Designing a minibinder against a Haloarcula output domain

A helical tyrosine, just beyond a pair of prolines, marks an otherwise largely acidic site on the halobacterial output domain-containing protein of Haloarcula. Every structure and outcome described here is computed, and none is measured.

Target: MSLEWNETETVFWANQYESPSEAIVTAIAAKESVTETSLPPLYNQIDPDALDTLVAGQSTDDIQISFTYSGYTIRIRDSETIEITPT

The 92-residue starting minibinder, our first working design: MKKLIKKLKKRVEREPVAQFNPKIYEAMMDSYNSILKLEKGEITLEELLKIIKENREIVENTIKNSIFGKRKKKRALRALDKLIKDVEKYLQ

In silico complex, binder last:
Amino acid sequence: MSLEWNETETVFWANQYESPSEAIVTAIAAKESVTETSLPPLYNQIDPDALDTLVAGQSTDDIQISFTYSGYTIRIRDSETIEITPT
Amino acid sequence: MKKLIKKLKKRVEREPVAQFNPKIYEAMMDSYNSILKLEKGEITLEELLKIIKENREIVENTIKNSIFGKRKKKRALRALDKLIKDVEKYLQ
Repeated sequence: MSLEWNETETVFWANQYESPSEAIVTAIAAKESVTETSLPPLYNQIDPDALDTLVAGQSTDDIQISFTYSGYTIRIRDSETIEITPT
Repeated sequence: MKKLIKKLKKRVEREPVAQFNPKIYEAMMDSYNSILKLEKGEITLEELLKIIKENREIVENTIKNSIFGKRKKKRALRALDKLIKDVEKYLQ
């Protein structure tokens, strides 16, 4: 993936990761060039099991989830992609 | 021993599952901090093994009712089991 700093990254999670939660943590760790364990816990911002169930358990184009995590705005608008934008 | 410690540290550092649940976080990070103590000579490899097994029990006893919660629990147990296996193999 070839992105400029401070640009929105779109992650297609289902073919790379076991869950939306994993995709978020792993993508941000990569963007920051840090280990996953050095990031703040995702569970402090949103229930990861509930997020995964809502995103992956629904087949709809009308999902609208937005929250901040680790200095990024996370937007999910369908069951397949996650948009990650520096806040 | 240096190779073992490096391998154990990478297994925990690269594992995102700790970020998803407080009990899993506790177990994984206590295991990681114990690996650091081993590196500093503050505990033995046998003591590290005991700590990782206790942390595995914490995760095993965590109750998850959702499909994704159960998957995260299983992933955490697999991560701890890999640490245990690496340590046990070295102790043989």

Substitutions always refer to the binder, and each mutant is built from and compared with the current working design.

1. F20Y+K72R alters a loop phenylalanine resting against target S21, E22, V25, L42 and P48, and a helix 4 lysine paired with target D49 and D52. Introducing these substitutions greatly decreases predicted affinity. R72 adds bonds to target S19 and E22, but Y20 loses target L42 and binder P16 loses target E22 and V25. The added hydroxyl may unsettle the loop.

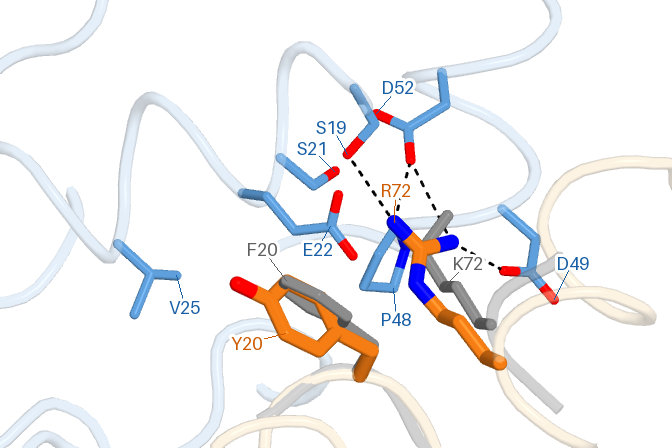
F20Y+K72R near target S21, V25, D49 and D52, with old side chains gray, new ones orange and target residues blue. The close-ups each come from a single predicted structure, whose polar contacts are dashed; the text goes by what most predictions agree on, which may be fewer bonds.

2. E13K+F20E+K72Y changes the same two positions and E13, in helix 1, which touches target T35 and bonds backbone to backbone with target E36 and T37. This mutant is predicted to bind far worse. No reliable pose emerges. Placing a carboxylate among nonpolar groups while removing salt bridges is plausibly costly.

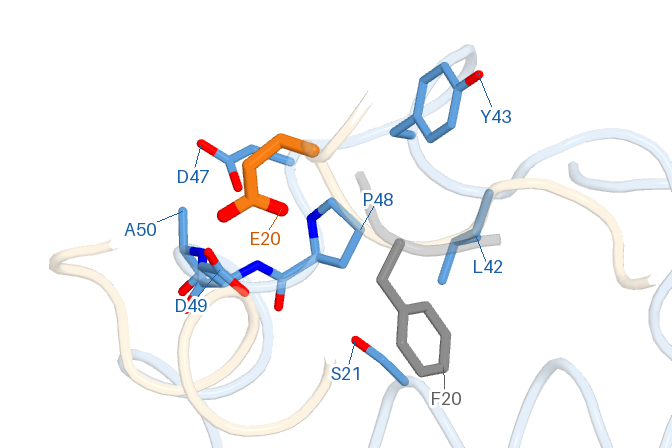
F20E, overlaid on the earlier design's pose, near target L42, P48 and D49.

3. F68I+K72R pairs the arginine with replacement of a helix 4 ring that covers target S19, D52, T53 and A56. The model has this binder binding more weakly than the working design. R72 keeps the salt bridges, but I68 reaches only target D49. A compact, branched side chain seems unable to span the same surface.

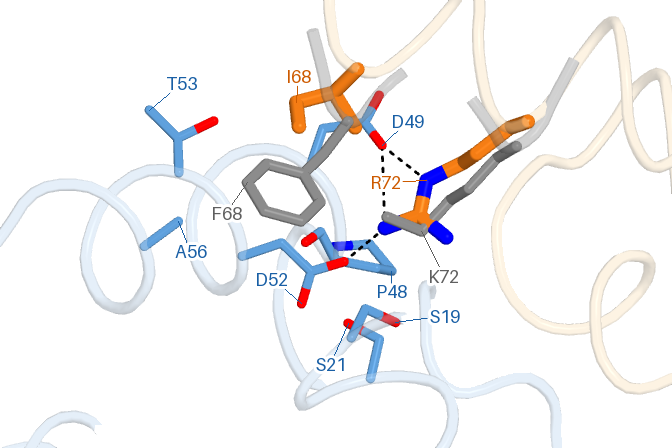
F68I+K72R near target S19, D49, D52, T53 and A56.

4. N21R+P22I+G69M replaces loop N21, which grazes target Y43; helix 2 P22, which lies against that tyrosine; and helix 4 G69, which brushes target D49. The mutant is expected to show much weaker binding. R21 and M69 engage target D49 and I22 retains target Y43, but binder E13 loses its backbone bonds. The extra bulk may displace the binder.

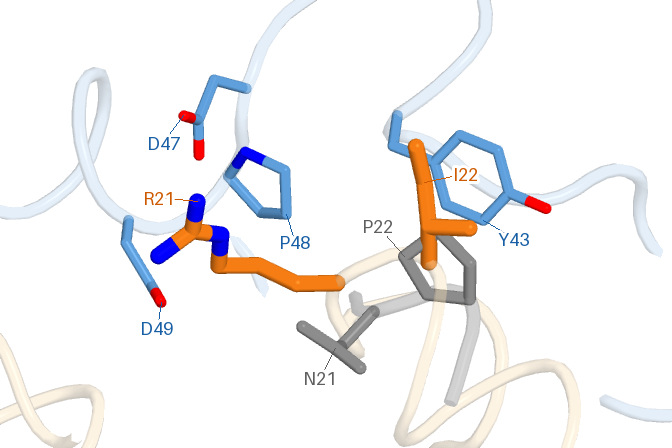
N21R+P22I near target Y43 and D49.

5. E13Q+K64G+R75N neutralizes E13, beside target T35; loop K64, paired with target D49; and helix 4 R75, paired with target E18 and E22. With these in place, the binder is predicted to fall far short of the working design. Positions 64 and 75 lose their salt bridges, and Q13 lacks the backbone bonds of E13. Shedding positive charge probably suits this acidic surface poorly.

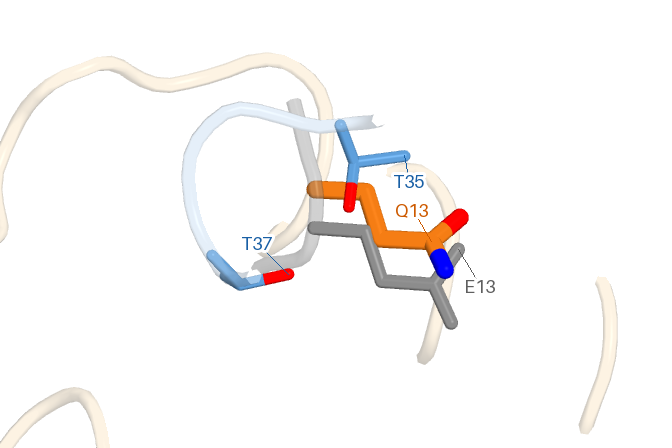
E13Q near target T35 and T37.

6. P16K+A18I changes a loop proline lying against target E22, V25 and E36, and an alanine skimming target Y43. Introducing the pair sharply lowers predicted affinity. The model cannot place this mutant with confidence. Proline restricts its backbone and alanine needs little room, so either substitution might spoil the loop's fit.

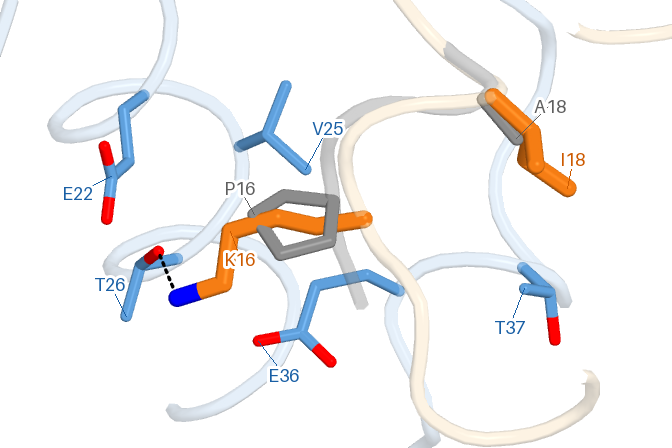
P16K+A18I near target E22, V25 and E36.

7. Y25M+F68L removes the helix 2 ring that meets target P41 and Y43, and the helix 4 ring over target S19, D52, T53 and A56. This mutant is predicted to bind the target less well. M25 keeps only target P41, while L68 touches target D49 and T53. Nonpolar character alone seems a poor replacement for a broad aromatic face.

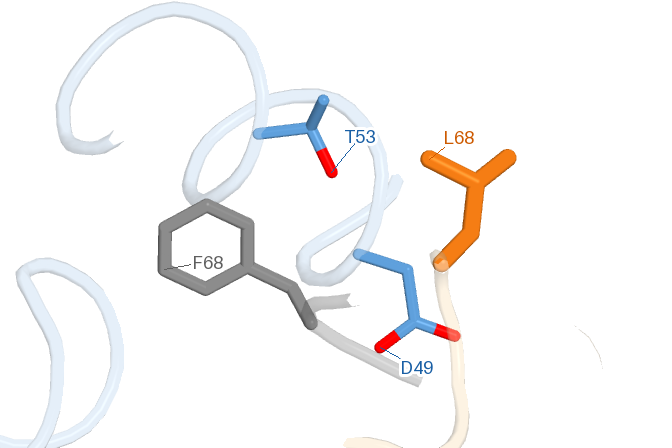
F68L near target D49 and T53, with the old binder overlaid on the new pose.

8. E13T+E15K+Q19K changes E13 and loop E15, both near target E36 and T37, and loop Q19, which touches target V25 and P41 and hydrogen-bonds to the backbone of target L39, P40, L42 and Y43. Computed binding is far weaker, and no trustworthy pose results. Lysine may fit the glutamine's niche badly, suggesting that positive charge needs careful placement even on an acidic target.

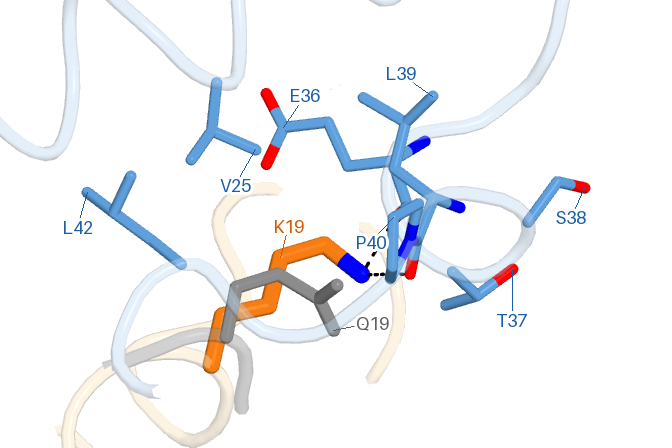
Q19K near target V25, L39, P40 and L42.

9. A18E+Q19M+K64H replaces the alanine near target Y43, the backbone-binding glutamine and the lysine paired with target D49. The mutant is expected to bind on par with the working design and is not kept. Binder E18 takes over the contact with target V25 and the backbone bond to target L42, while M19 moves to target S21 and E22. This apparent shift of the loop may offset the lost salt bridge.

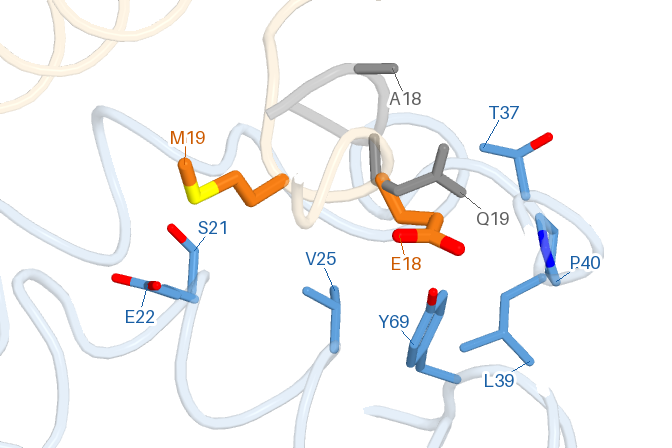
A18E+Q19M near target S21, E22, V25 and L39.

10. Q19G+F20Q removes both the glutamine that bonds to the target backbone and the ring against target V25, L42 and P48. With this pair in place, the binder is predicted to outbind the working design, and replaces it. Neither new residue makes much contact. Instead, binder V17 meets target T37, and binder A18 settles against target V25 and L39, bonding to the backbone of target L42. Glycine's flexibility may permit this arrangement, although neither substitution is tested alone.

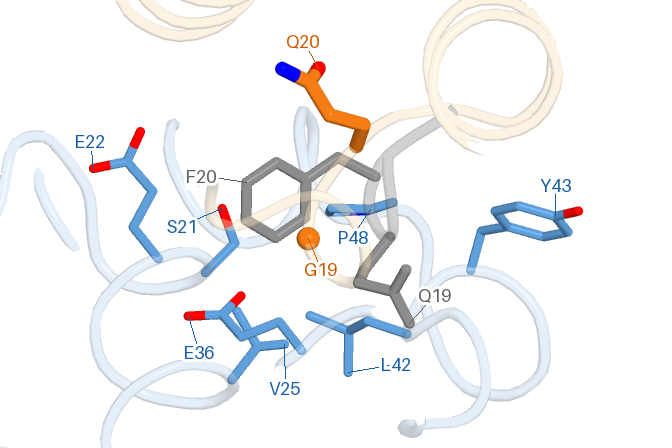
Q19G+F20Q near target V25, L42, Y43 and P48.

11. P22L+F68H+K72R changes the proline against target Y43, the ring now touching target W13, E18, S19, D52 and A56, and the lysine bridging target D49 and D52. Introducing them decreases predicted affinity. L22 and R72 keep those partners, but H68 retains only target D52, and binder Y25 loses target Y43. The smaller, more polar ring probably covers its patch less well.

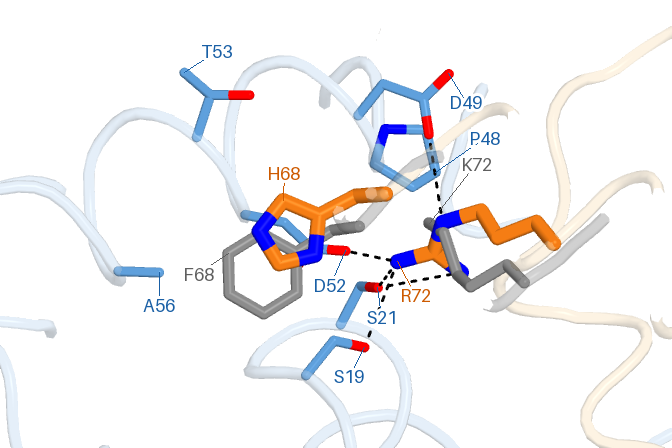
F68H+K72R near target S19, D49, D52 and A56.

12. E13F+A18V+K64Y enlarges the glutamate beside target T35, the alanine against target V25 and L39, and the lysine paired with target D49. This mutant is expected to bind far worse. F13 and Y64 still touch their partners, though without the salt bridge, while V18 loses its contacts and backbone bond and merely grazes target E22. Branching near the backbone may obstruct position 18, as A18I also suggests; unbranched glutamate fitted in mutant 9.

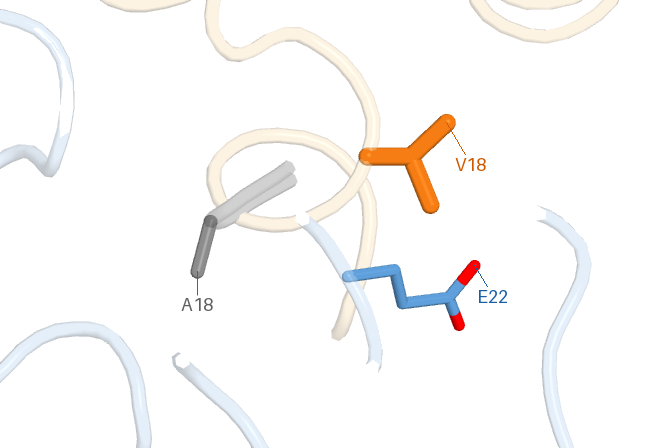
A18V near target E22, with the old binder overlaid on the new pose.

13. N21Y+M29T+S66L alters N21, in slight contact with target Y43, P48 and D49; helix 2 M29, against target T37; and loop S66, skirting target T53. The model has this binder binding much more weakly. L66 reaches target D49, but Y21 adds no firm contact and T29 loses its partner. Threonine may be too short, and tyrosine too bulky for the loop.

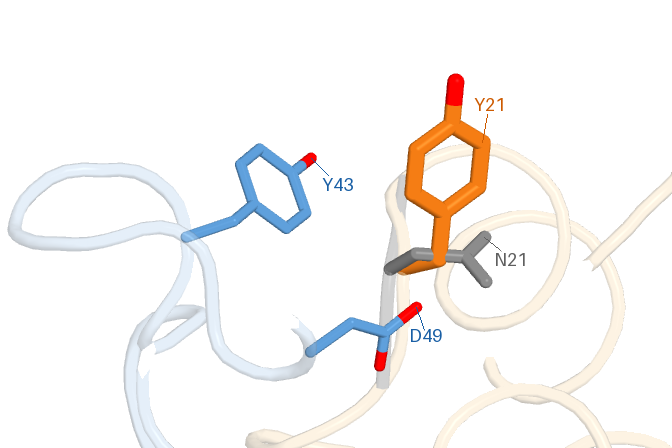
N21Y near target Y43 and D49.

14. P22V+Y32S changes helix 2 residues that rest on target Y43 and T37, respectively. Much weaker binding is expected. V22 keeps its partner, but S32 scarcely reaches its own, and binder A18 loses target L39. Serine probably leaves a gap, and proline may help shape the start of the helix.

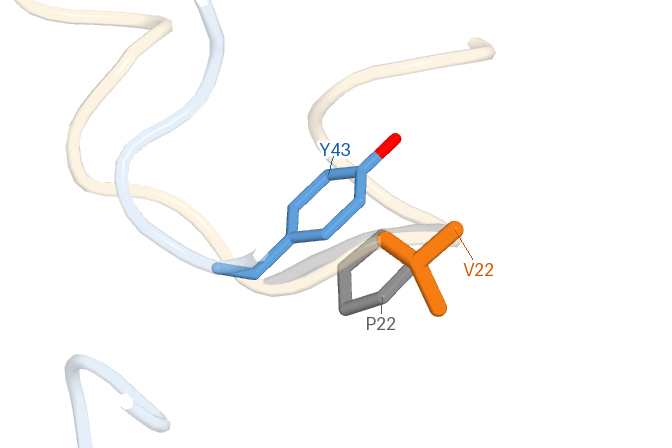
P22V near target Y43.

15. P16E+G19S replaces the proline against target E22 and the glycine lightly touching target S21, V25, L42 and P48. With both in place, the binder is predicted to underperform the working design by a wide margin. E16 has no steady partner, S19 in the binder gains none, and binder A18 loses target L39. Repulsion from target E22 or an altered loop shape could be responsible.

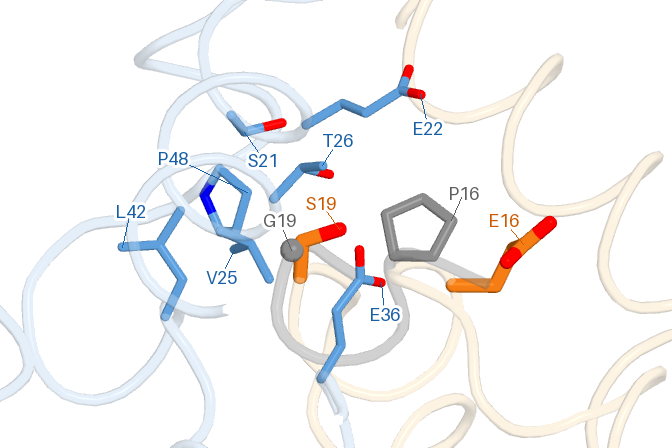
P16E+G19S near target E22, V25 and L42.

16. R14K+Q20F+N21G changes a helix 1 arginine with no steady target contact and two loop residues that brush target Y43 and P48. Introducing these substitutions increases predicted affinity, and they are kept. The new residues themselves make little or no contact, but binder F68 regains target T53, while binder R71 and R75 bond to target E18. A second glycine may let helix 4 seat more fully, though the contacts cannot assign credit.

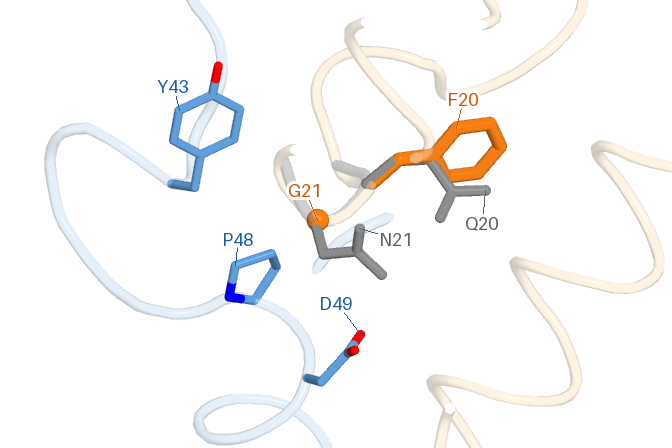
Q20F+N21G near target Y43, P48 and D49.

Mutant 16 is the best design overall, with a confidently modelled interface and far better predicted binding than the start. Because F20 is restored, it differs from the start only by R14K+Q19G+N21G.

Final design: MKKLIKKLKKRVEKEPVAGFGPKIYEAMMDSYNSILKLEKGEITLEELLKIIKENREIVENTIKNSIFGKRKKKRALRALDKLIKDVEKYLQ

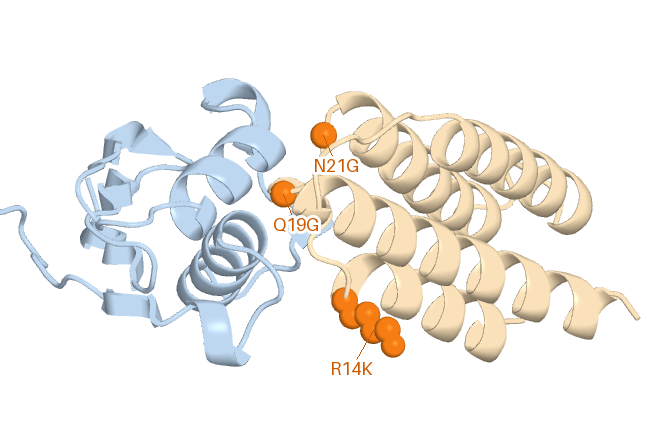
The final complex, with the target pale blue, the binder pale orange and side chains that differ from the start as orange spheres.

Since every mutant combines substitutions, the lessons for single positions are inferences. In the binder's loop, the predictions favor proline at 16, valine at 17 against target E36 and T37, and a small alanine at 18 against target V25 and L39, with its backbone bonded to target L42. Glycines at 19 and 21 accompany the predicted gains. On helix 2, binder P22 and aromatic Y25 cover target Y43, while the long side chains of M29 and Y32 reach target T37. Helix 4 is best served by phenylalanine at 68, spread from target W13 to A56, and by basic residues: K72 for target D49 and D52, and R75 for target E18 and E22.

The predictions disfavor branching at binder position 18, bulk at 21, replacing either proline, shrinking the rings at 25, 32 or 68, and removing several salt bridges together. Extra contacts at a substituted position count for little if the neighboring loop loses its fit.